Q: The target is a tetratricopeptide repeat protein from Aquimarina: MRNLFLLFSLTLLVSCKSDNSNNFLENHDHSKHINHKIRNKKAIEFYNKGVKLLKQQDLDSAKVYFYKSLKQEKNSIVLNELGTMALSKNNYQEALNYFNDGIKQEFEYWPSHINKSRTFILSSHFESAEQTLKSMLLKCESDYWKAYANLHLTYIYTNGILNCKKAKESANKAVFIKNDIELKNQYESIIKEKVKYCD

The starting binder is a nanobody: EVQLLESGGGLVQPGGSLRLSCAASGFFIFFARMSWVRQAPGKGPEWVSAILGMYPWTDYADSVKGRFTISRDNSKNTLYLQMNSLRAEDTAVYYCAKEVYEGGKQREYRGQGTLVTVSS

Backbone model:
Amino acid sequence: MRNLFLLFSLTLLVSCKSDNSNNFLENHDHSKHINHKIRNKKAIEFYNKGVKLLKQQDLDSAKVYFYKSLKQEKNSIVLNELGTMALSKNNYQEALNYFNDGIKQEFEYWPSHINKSRTFILSSHFESAEQTLKSMLLKCESDYWKAYANLHLTYIYTNGILNCKKAKESANKAVFIKNDIELKNQYESIIKEKVKYCD
Amino acid sequence: EVQLLESGGGLVQPGGSLRLSCAASGFFIFFARMSWVRQAPGKGPEWVSAILGMYPWTDYADSVKGRFTISRDNSKNTLYLQMNSLRAEDTAVYYCAKEVYEGGKQREYRGQGTLVTVSS
């Protein structure tokens, strides 16, 4: 049985930003762009215990405390953690179930939509990943989350669906993740690959 | 087309360190599950470590846990394996791999490998 090293999910990154070394530059800190919170005091305590256990690489115990948290308050943040834990085990359908539950609980908790689309990317279901992000974009008014969704669409159109027109459109909509140097670097890397495939 | 080019192998004494690099092209490494696999002389391939696409989840074989660290630098589209406290049994050709999960099956694209020799 493989040990799970301490990892950061999209939700976990809200409060655990580290330096920007090459280790998990993909652990970009989204905290300034998340307004959703766990409200119930007991649910928060269980959630924090679960996060601490993840940091100690005790995945099974972490899952127990995340379930205890959900019993106190069903919350998209905790569902999102369970979904990414399922992804770490390649349990794609289980991950989708958690992310779908998160979307049902709080539709405007955008990390659940991103993680659902990422699950489809990881399992090579690129059209479903596209549909997830487009549905998110119909309702999303956050400039940040719109740009981040379009960054993922640009990857989809250059690596899965292979559509240069759509790749260019989504790239233009992702271009201004403003002062975020890591996301700008990711954007520029994807554009370089797009040029290879699109002229 | 997926291309993976490993480098950084060489001869090292027991207890020494090496850092392997894997330059990727044809895809953006951030979105891929990436792994290191090694093959010692006369042995079958052995999985060493993996990092999940888009997430910081890493995993290690028991034989290397605590000594090896997988990482990636998205700005350079490069995967790394930092190998510390090297032992003779770590002698192998090390391959970088992109893992693809499709139709319920795992497939991989491998590079050509880089040789690590741990010897006095």
């Amino acid at each position: 049985m493989r040990n799970l090293f301490l990892l950061f999910s999209l939700t976990l990154l809200v409060s655990c930003k580290s330096d920007n070394s090459n280790n998990f530059l993909e652990n970009h800190d989204h905290s300034k762009h998340i307004n959703h919170k766990i409200r119930n005091k007991k649910a928060i305590e269980f959630y924090n215990k679960g996060v601490k256990l993840l940091k100690q690489q005790d995945l099974d115990s972490a899952k127990v405390y995340f379930y205890k948290s959900l019993k106190q308050e069903k919350n998209s943040i905790v569902l999102n953690e369970l979904g990414t834990m399922a992804l770490s085990k390649n349990n794609y359908q289980e991950a989708l179930n958690y992310f779908n539950d998160g979307i049902k609980q709080e539709f405007e908790y955008w990390p659940s939509h991103i993680n659902k689309s990422r699950t489809f990317i990881l399992s090579s279901h690129f059209e479903s990943a596209e549909q997830t992000l487009k549905s998110m974009l119909l309702k999303c008014e956050s400039d940040y989350w719109k740009a981040y969704a379009n960054l993922h669409l640009t990857y989809i159109y250059t690596n899965g669906i292979l559509n240069c027109k759509k790749a260019k459109e989504s790239a233009n909509k992702a271009v201004f993740i403003k002062n975020d140097i890591e996301l700008k670097n990711q954007y520029e890397s994807i554009i370089k690959e797009k040029v290879k495939y699109c002229d | 087309e997926v291309q993976l080019l490993e480098s950084g192998g060489g001869l090292v004494q027991p207890g020494g360190s090496l850092r392997l690099s894997c330059a990727a092209s044809g895809f953006f490494i951030f979105f891929a599950r990436m792994s290191w696999v090694r093959q010692a002389p006369g042995k079958g391939p052995e999985w060493v470590s993996a990092i999940l696409g888009m997430y910081p989840w890493t995993d290690y074989a028991d034989s290397v846990k605590g000594r090896f660290t997988i990482s990636r630098d998205n700005s350079k589209n490069t995967l790394y394996l930092q190998m510390n406290s090297l032992r003779a049994e770590d002698t192998a050709v090390y391959y970088c791999a992109k893992e693809v999960y499709e139709g319920g099956k795992q497939r991989e694209y491998r590079g050509q490998g880089t040789l690590v020799t741990v010897s006095s």

A: Every structure and effect described here is a computed prediction, not a measurement.

Q: Does glycine in place of Trp57 make this nanobody a better or a worse binder?

A: A far worse one, by prediction. In the binder's CDR2 loop, Trp57 rests against the target's Leu54 and Ser88. Glycine has no side chain to fill that space, and the candidate finds no reliable binding position.

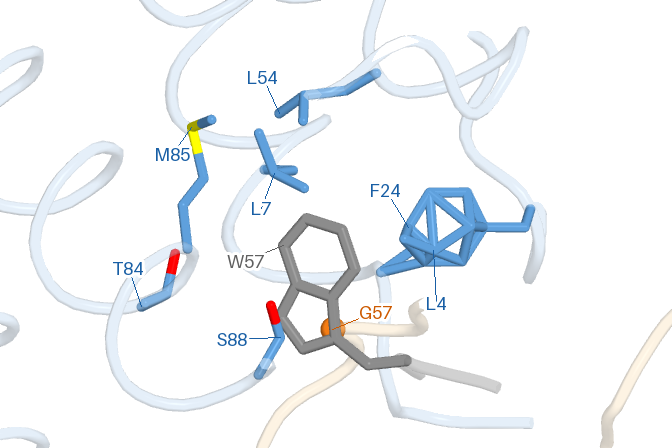
Glycine in place of Trp57, with the old residue gray, the new one orange, and target residues including Leu54 and Ser88 blue. These views use one predicted model apiece and draw its polar contacts as dashes; the description keeps to bonds found in a majority of the models.

Q: Does histidine in place of Tyr55 improve recognition of the target?

A: No, predicted recognition worsens. This CDR2 tyrosine lies against the target's Thr84, Leu87, Asn115 and Arg118, and hydrogen-bonds to Asn115. The smaller, more polar histidine keeps only Thr84, the binder shifts, and its Glu102 leaves the target's Ser124.

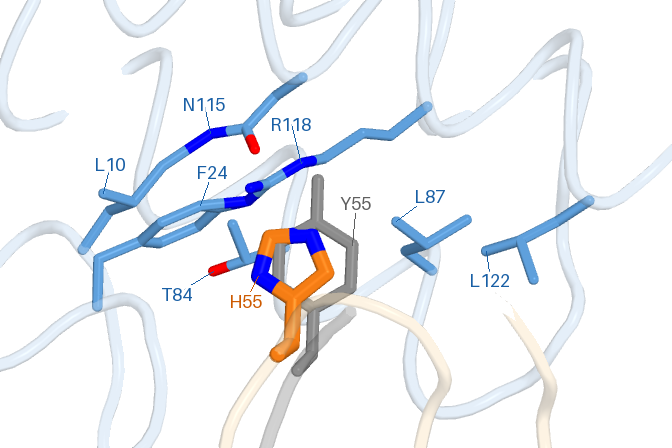
Histidine in place of Tyr55, with target Thr84, Leu87 and Asn115.

Q: Briefly: lysine in place of Asp59, and binding?

A: It sharply impairs predicted binding. Asp59, in CDR2, has no consistent target contact, yet with lysine the binder has no dependable placement. Charge reversal may matter, but the contacts don't explain the loss.

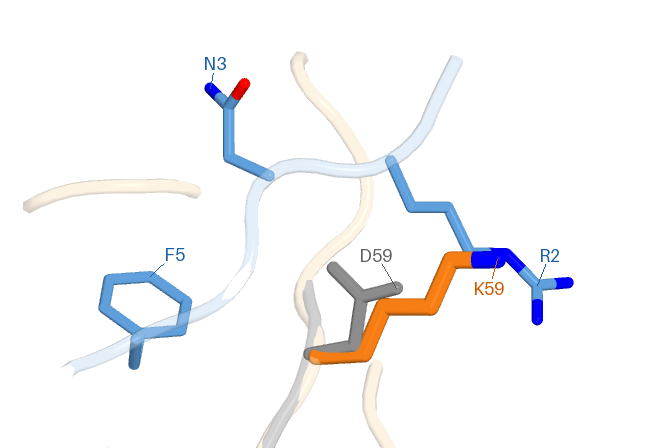
Lysine in place of Asp59, overlaid on the earlier pose near target Arg2, Asn3 and Phe5.

Q: Is the binder better or worse with glutamate in place of Arg33?

A: Worse, as modelled. Arg33, in CDR1, only grazes the target's Asn90. With the oppositely charged glutamate, the binder docks differently, hydrogen-bonding through it to the target's His28 and Asn185. New bonds need not mean a better interface.

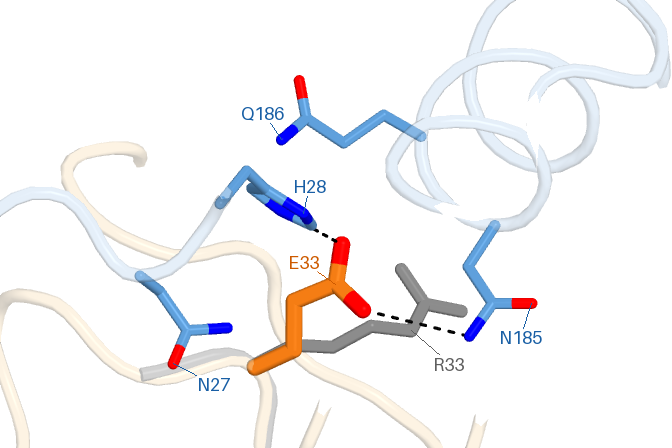
Glutamate in place of Arg33 near target His28 and Asn185, with the old binder overlaid on the new pose.

Q: Does leucine in place of Tyr55 give better recognition?

A: No, it is predicted to weaken. Leucine still meets the target's Thr84 and Leu87 but loses Asn115 and Arg118, and the binder shifts. Hydrophobicity alone seems insufficient here.

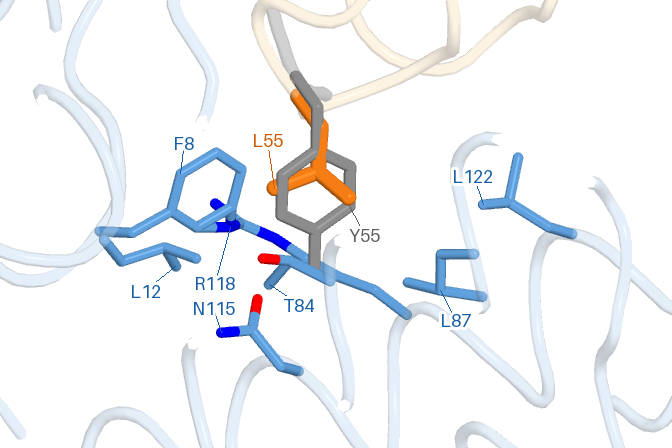
Leucine in place of Tyr55, with target Thr84, Leu87 and Arg118.

Q: What does aspartate in place of Glu102 do to binding?

A: It greatly impairs computed binding. Glu102, in CDR3, leans on the target's Ser124. Aspartate keeps the charge but is one carbon shorter, and no trustworthy complex emerges. Reach may matter, though that modest contact hardly explains so large a drop.

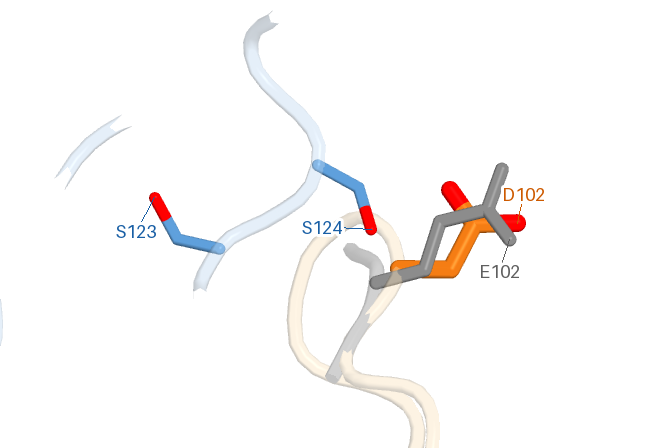
Aspartate in place of Glu102, overlaid on the earlier pose beside target Ser123 and Ser124.

Q: Would methionine in place of Tyr101 make a better or a worse binder?

A: A worse one, in the prediction. The backbone at this CDR3 position keeps its hydrogen bond to the target's Ser124, but the side chain trades target Tyr92 for Ser123. Binder Glu102 also loses its contact with Ser124. Packing between the aromatic rings probably helps hold this loop.

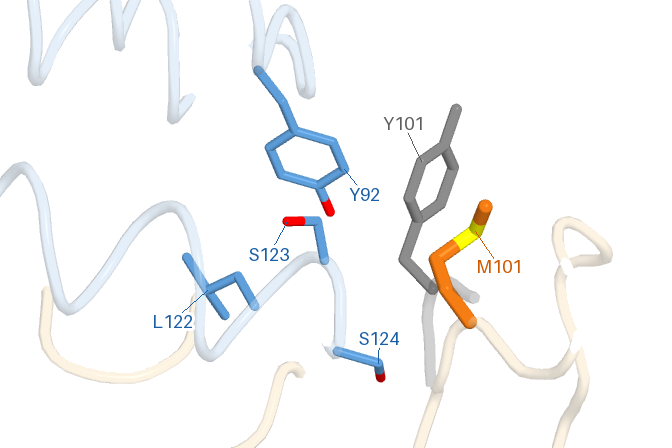
Methionine in place of Tyr101, with target Tyr92, Ser123 and Ser124.

Q: Does recognition improve with phenylalanine in place of Gly53?

A: No, predicted recognition is about the same, so the starting design remains the current lead. This CDR2 glycine just brushes the target's Leu122, whereas phenylalanine reaches its Thr84, Leu87 and Arg118.

The binder shifts, however. Its Met54 exchanges target Arg118 and Leu122 for Glu26, its Tyr55 leaves target Thr84 and bonds to the backbone of target Lys55, and its Pro56 backbone bonds to target Gln57. Gains and losses appear to cancel.

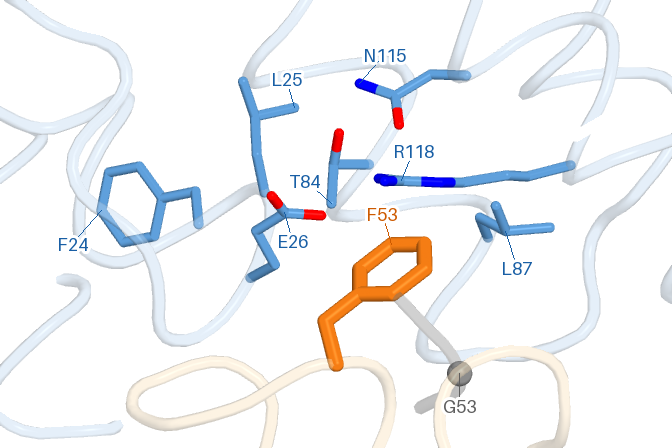
Phenylalanine in place of Gly53 near target Thr84, Leu87 and Arg118, with the old binder overlaid on the new pose.

Q: Asparagine in place of Tyr55: what happens to binding?

A: Predicted binding falls steeply, with no convincing docked arrangement. A short polar amide presumably cannot cover the target surface around Thr84 and Leu87 as the ring does.

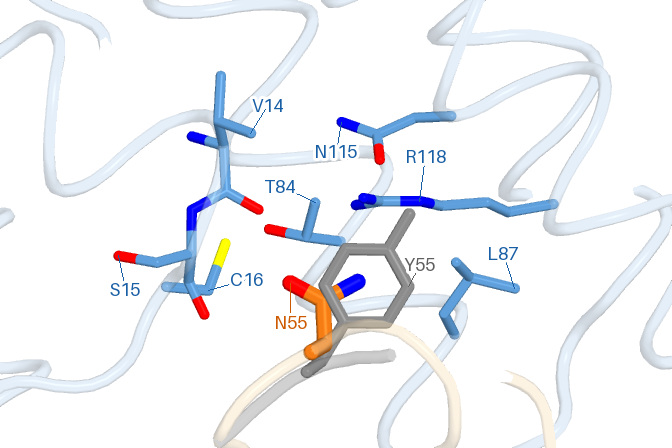
Asparagine in place of Tyr55, with target Thr84, Leu87 and Asn115.

Q: Is a candidate with methionine in place of Tyr55 better or worse?

A: Far worse, as computed. Methionine touches the same target residues as tyrosine, without the hydrogen bond. The binder shifts, parting its Phe28 from target Tyr155 and its Glu102 from target Ser124. A flexible chain may reach the same neighbours without seating the binder as a flat ring does.

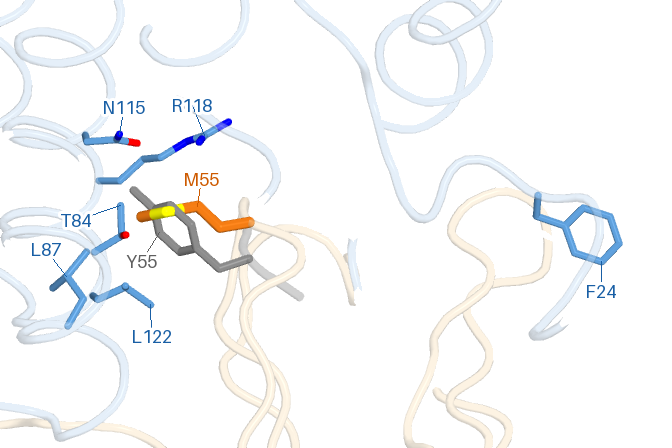
Methionine in place of Tyr55, with target Leu87, Asn115 and Arg118.

Q: Does valine in place of Tyr55 help recognition?

A: No, modelled recognition is much poorer, and the binder's placement becomes uncertain. Short, branched valine is probably a poor shape for the patch that tyrosine spans, from target Thr84 to Arg118.

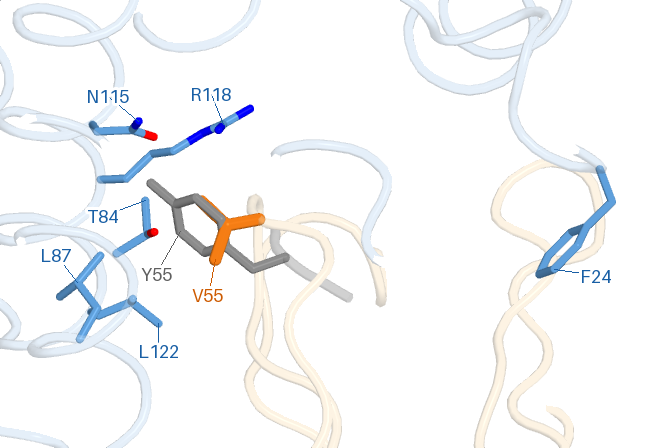
Valine in place of Tyr55, with target Thr84, Leu87 and Arg118.

Q: In short, how does phenylalanine in place of Met54 affect binding?

A: It improves predicted binding, and this candidate becomes the current lead. Both side chains sit against the target's Arg118, Ile121 and Leu122, while binder Leu52 loses touch with Leu122. The contacts alone don't explain the gain, but a rigid ring may fit this largely hydrophobic helical surface better.

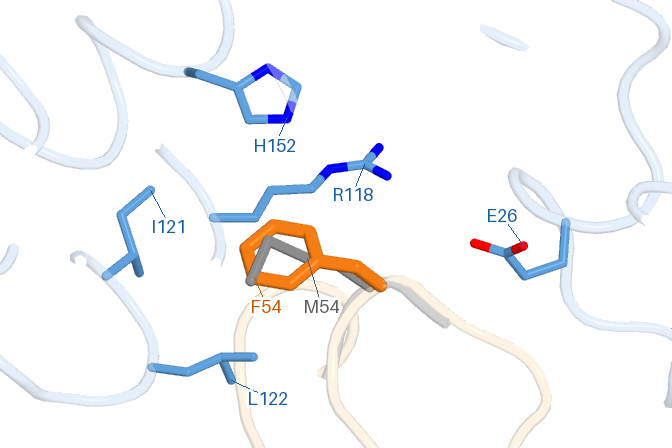
Phenylalanine in place of Met54, with target Arg118, Ile121 and Leu122.

Q: With Phe54 carried forward, is asparagine in place of Phe31 better or worse?

A: Far worse, by prediction. In the current lead, this CDR1 ring nestles against the target's His152, Tyr155 and Ile190. Asparagine retains only Tyr155. The binder shifts, its Phe28 leaves target Gln186 and Ser189, and its Gly26 loses a backbone hydrogen bond to target Lys194. Phe31 seems to anchor the surrounding loop.

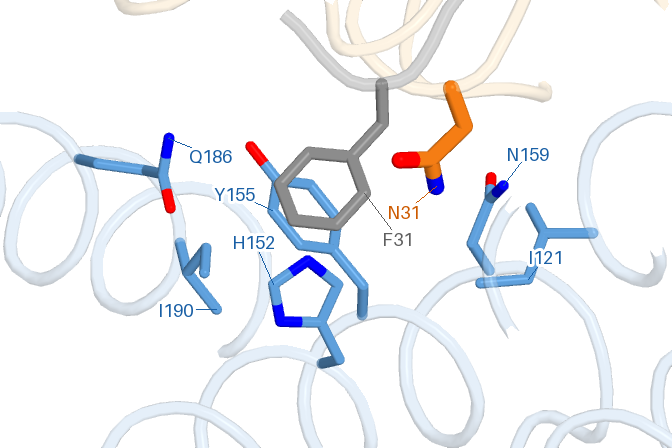
Asparagine in place of Phe31, with target His152, Tyr155 and Ile190.

Q: Is the target better recognized with serine in place of Tyr55?

A: No, computed recognition declines. In the current lead, Tyr55 contacts the target's Glu26, Thr84 and Leu87 and hydrogen-bonds to Asn115. Serine also has a hydroxyl but makes no lasting contact, probably because it is too short.

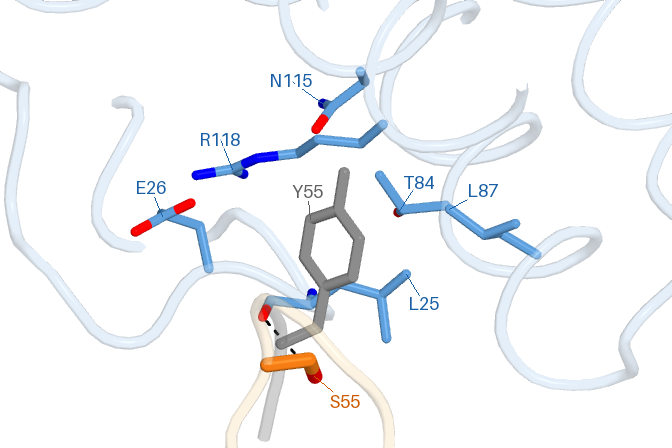
Serine in place of Tyr55, with target Glu26, Thr84 and Asn115.

Q: And the effect on binding of phenylalanine in place of Tyr55?

A: Essentially none is predicted, and the current lead keeps tyrosine. Phenylalanine lies against the target's Thr84, Leu87 and Asn115 without the hydrogen bond. That suggests the six-membered aromatic ring matters more than the hydroxyl.

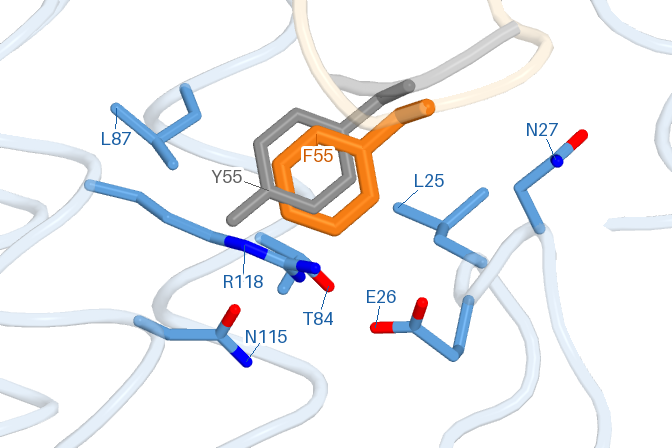
Phenylalanine in place of Tyr55, with target Thr84, Leu87 and Asn115.

Q: Does aspartate in place of Arg33 yield a better or a worse binder?

A: A much worse one, as modelled. In the current lead, Arg33 hydrogen-bonds to the target's Asn90. With aspartate the binder sits differently, and the residue merely skims target Asn27 and His28. As with glutamate, an acid here seems to disfavor the original arrangement.

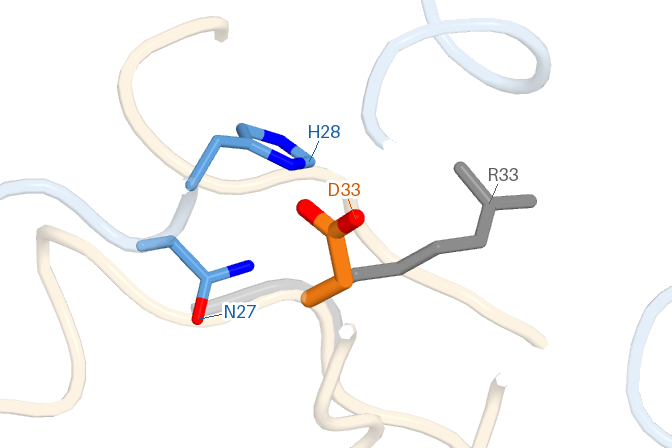
Aspartate in place of Arg33 near target Asn27 and His28, with the old binder overlaid on the new pose.

Q: Does tyrosine in place of Trp57 improve recognition?

A: Yes, predicted recognition improves, making this the current lead. Tryptophan here contacts the target's Leu59 and Ser88. Tyrosine meets its Gln57, Leu59 and Lys89, and hydrogen-bonds to Lys89.

Nearby, binder Asp59 gains a salt bridge to that lysine, and binder Arg33 bonds to the backbone of target Ser88. Binder Leu52 regains target Leu122, though binder Phe54 loses target Ile121. The slimmer ring may let its neighbours settle closer while still covering the surface.

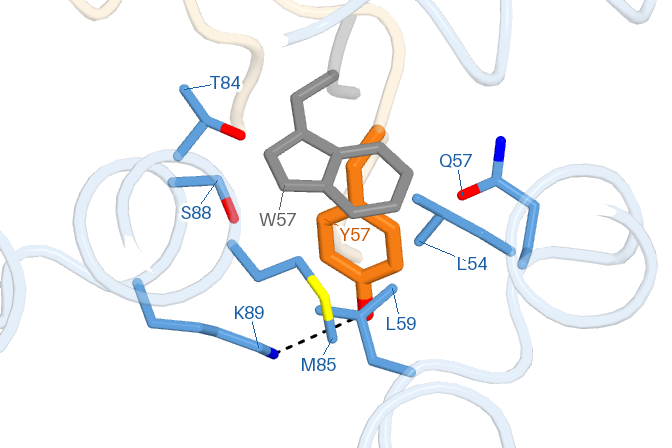
Tyrosine in place of Trp57, with target Gln57, Leu59 and Lys89.

Q: Keeping Phe54 and Tyr57, what does arginine in place of Pro56 do to binding?

A: It improves predicted binding, and the substitution is kept. Proline scarcely reaches the target's Asn27 and Gln57. Arginine lies along target Phe24 and Leu25 and hydrogen-bonds to the backbones of Phe24 and Glu26, while its own backbone pairs with that of Leu25.

Binder Tyr55 also gains target Leu25, and framework Arg72 bonds to target Asn27, although binder Glu99 loses its bond to target Asn90. Proline has neither a backbone NH nor side-chain donors, so either feature of arginine could help engage this target loop.

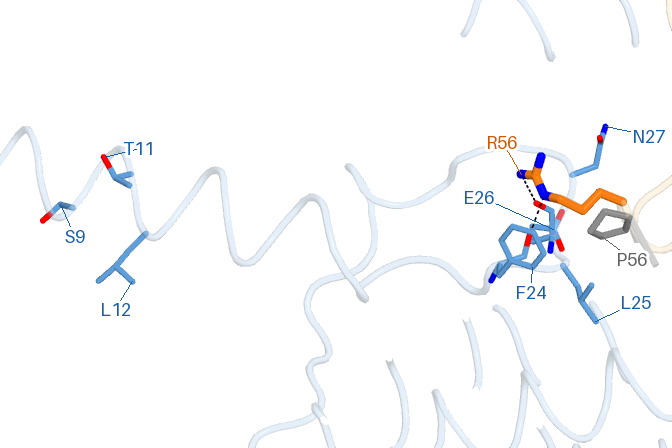
Arginine in place of Pro56, with target Phe24, Leu25 and Glu26.

Q: Which candidate ranks best overall?

A: The one combining Phe54, Arg56 and Tyr57, all in CDR2. It is predicted to be far better than the start, with a confidently modelled interface.

Its sequence is: EVQLLESGGGLVQPGGSLRLSCAASGFFIFFARMSWVRQAPGKGPEWVSAILGFYRYTDYADSVKGRFTISRDNSKNTLYLQMNSLRAEDTAVYYCAKEVYEGGKQREYRGQGTLVTVSS

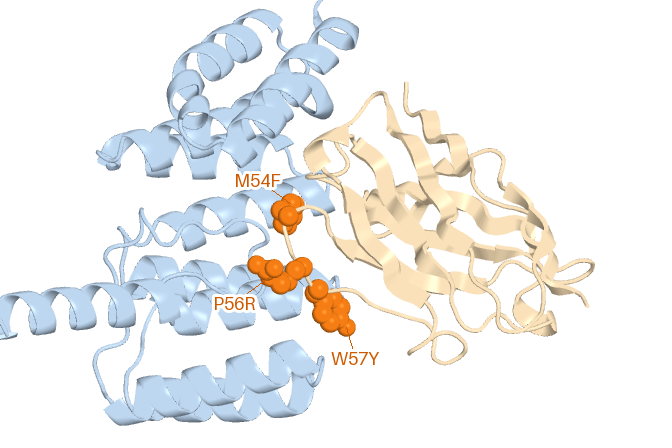
The whole final complex, with the target pale blue, the binder pale orange and the side chains that differ from the start as orange spheres.

Q: What does this target want from a binder?

A: The predictions favor aromatic rings against its helices. Binder Phe31 covers target His152, Tyr155 and Ile190, with binder Phe28 alongside. Phenylalanine suits position 54, against target Leu87, Arg118 and Leu122. Position 55 takes tyrosine or phenylalanine beside target Thr84, Leu87 and Asn115. Tyrosine is favored at 57, by target Lys89, and at 101, against target Tyr92.

Around those rings, they favor well-placed charged residues on the binder: Arg56 along the target backbone from Phe24 to Glu26, Arg33 by target Ser88 and Asn90, Asp59 opposite target Lys89, and Glu102 reaching target Ser124.

They disfavor acids at 33, lysine at 59, aspartate at 102, and exchanging the rings at 31, 55, 57 or 101 for the small, polar or aliphatic residues tried there. Extra contacts at one position are also no promise of a predicted gain when they displace those of its neighbours.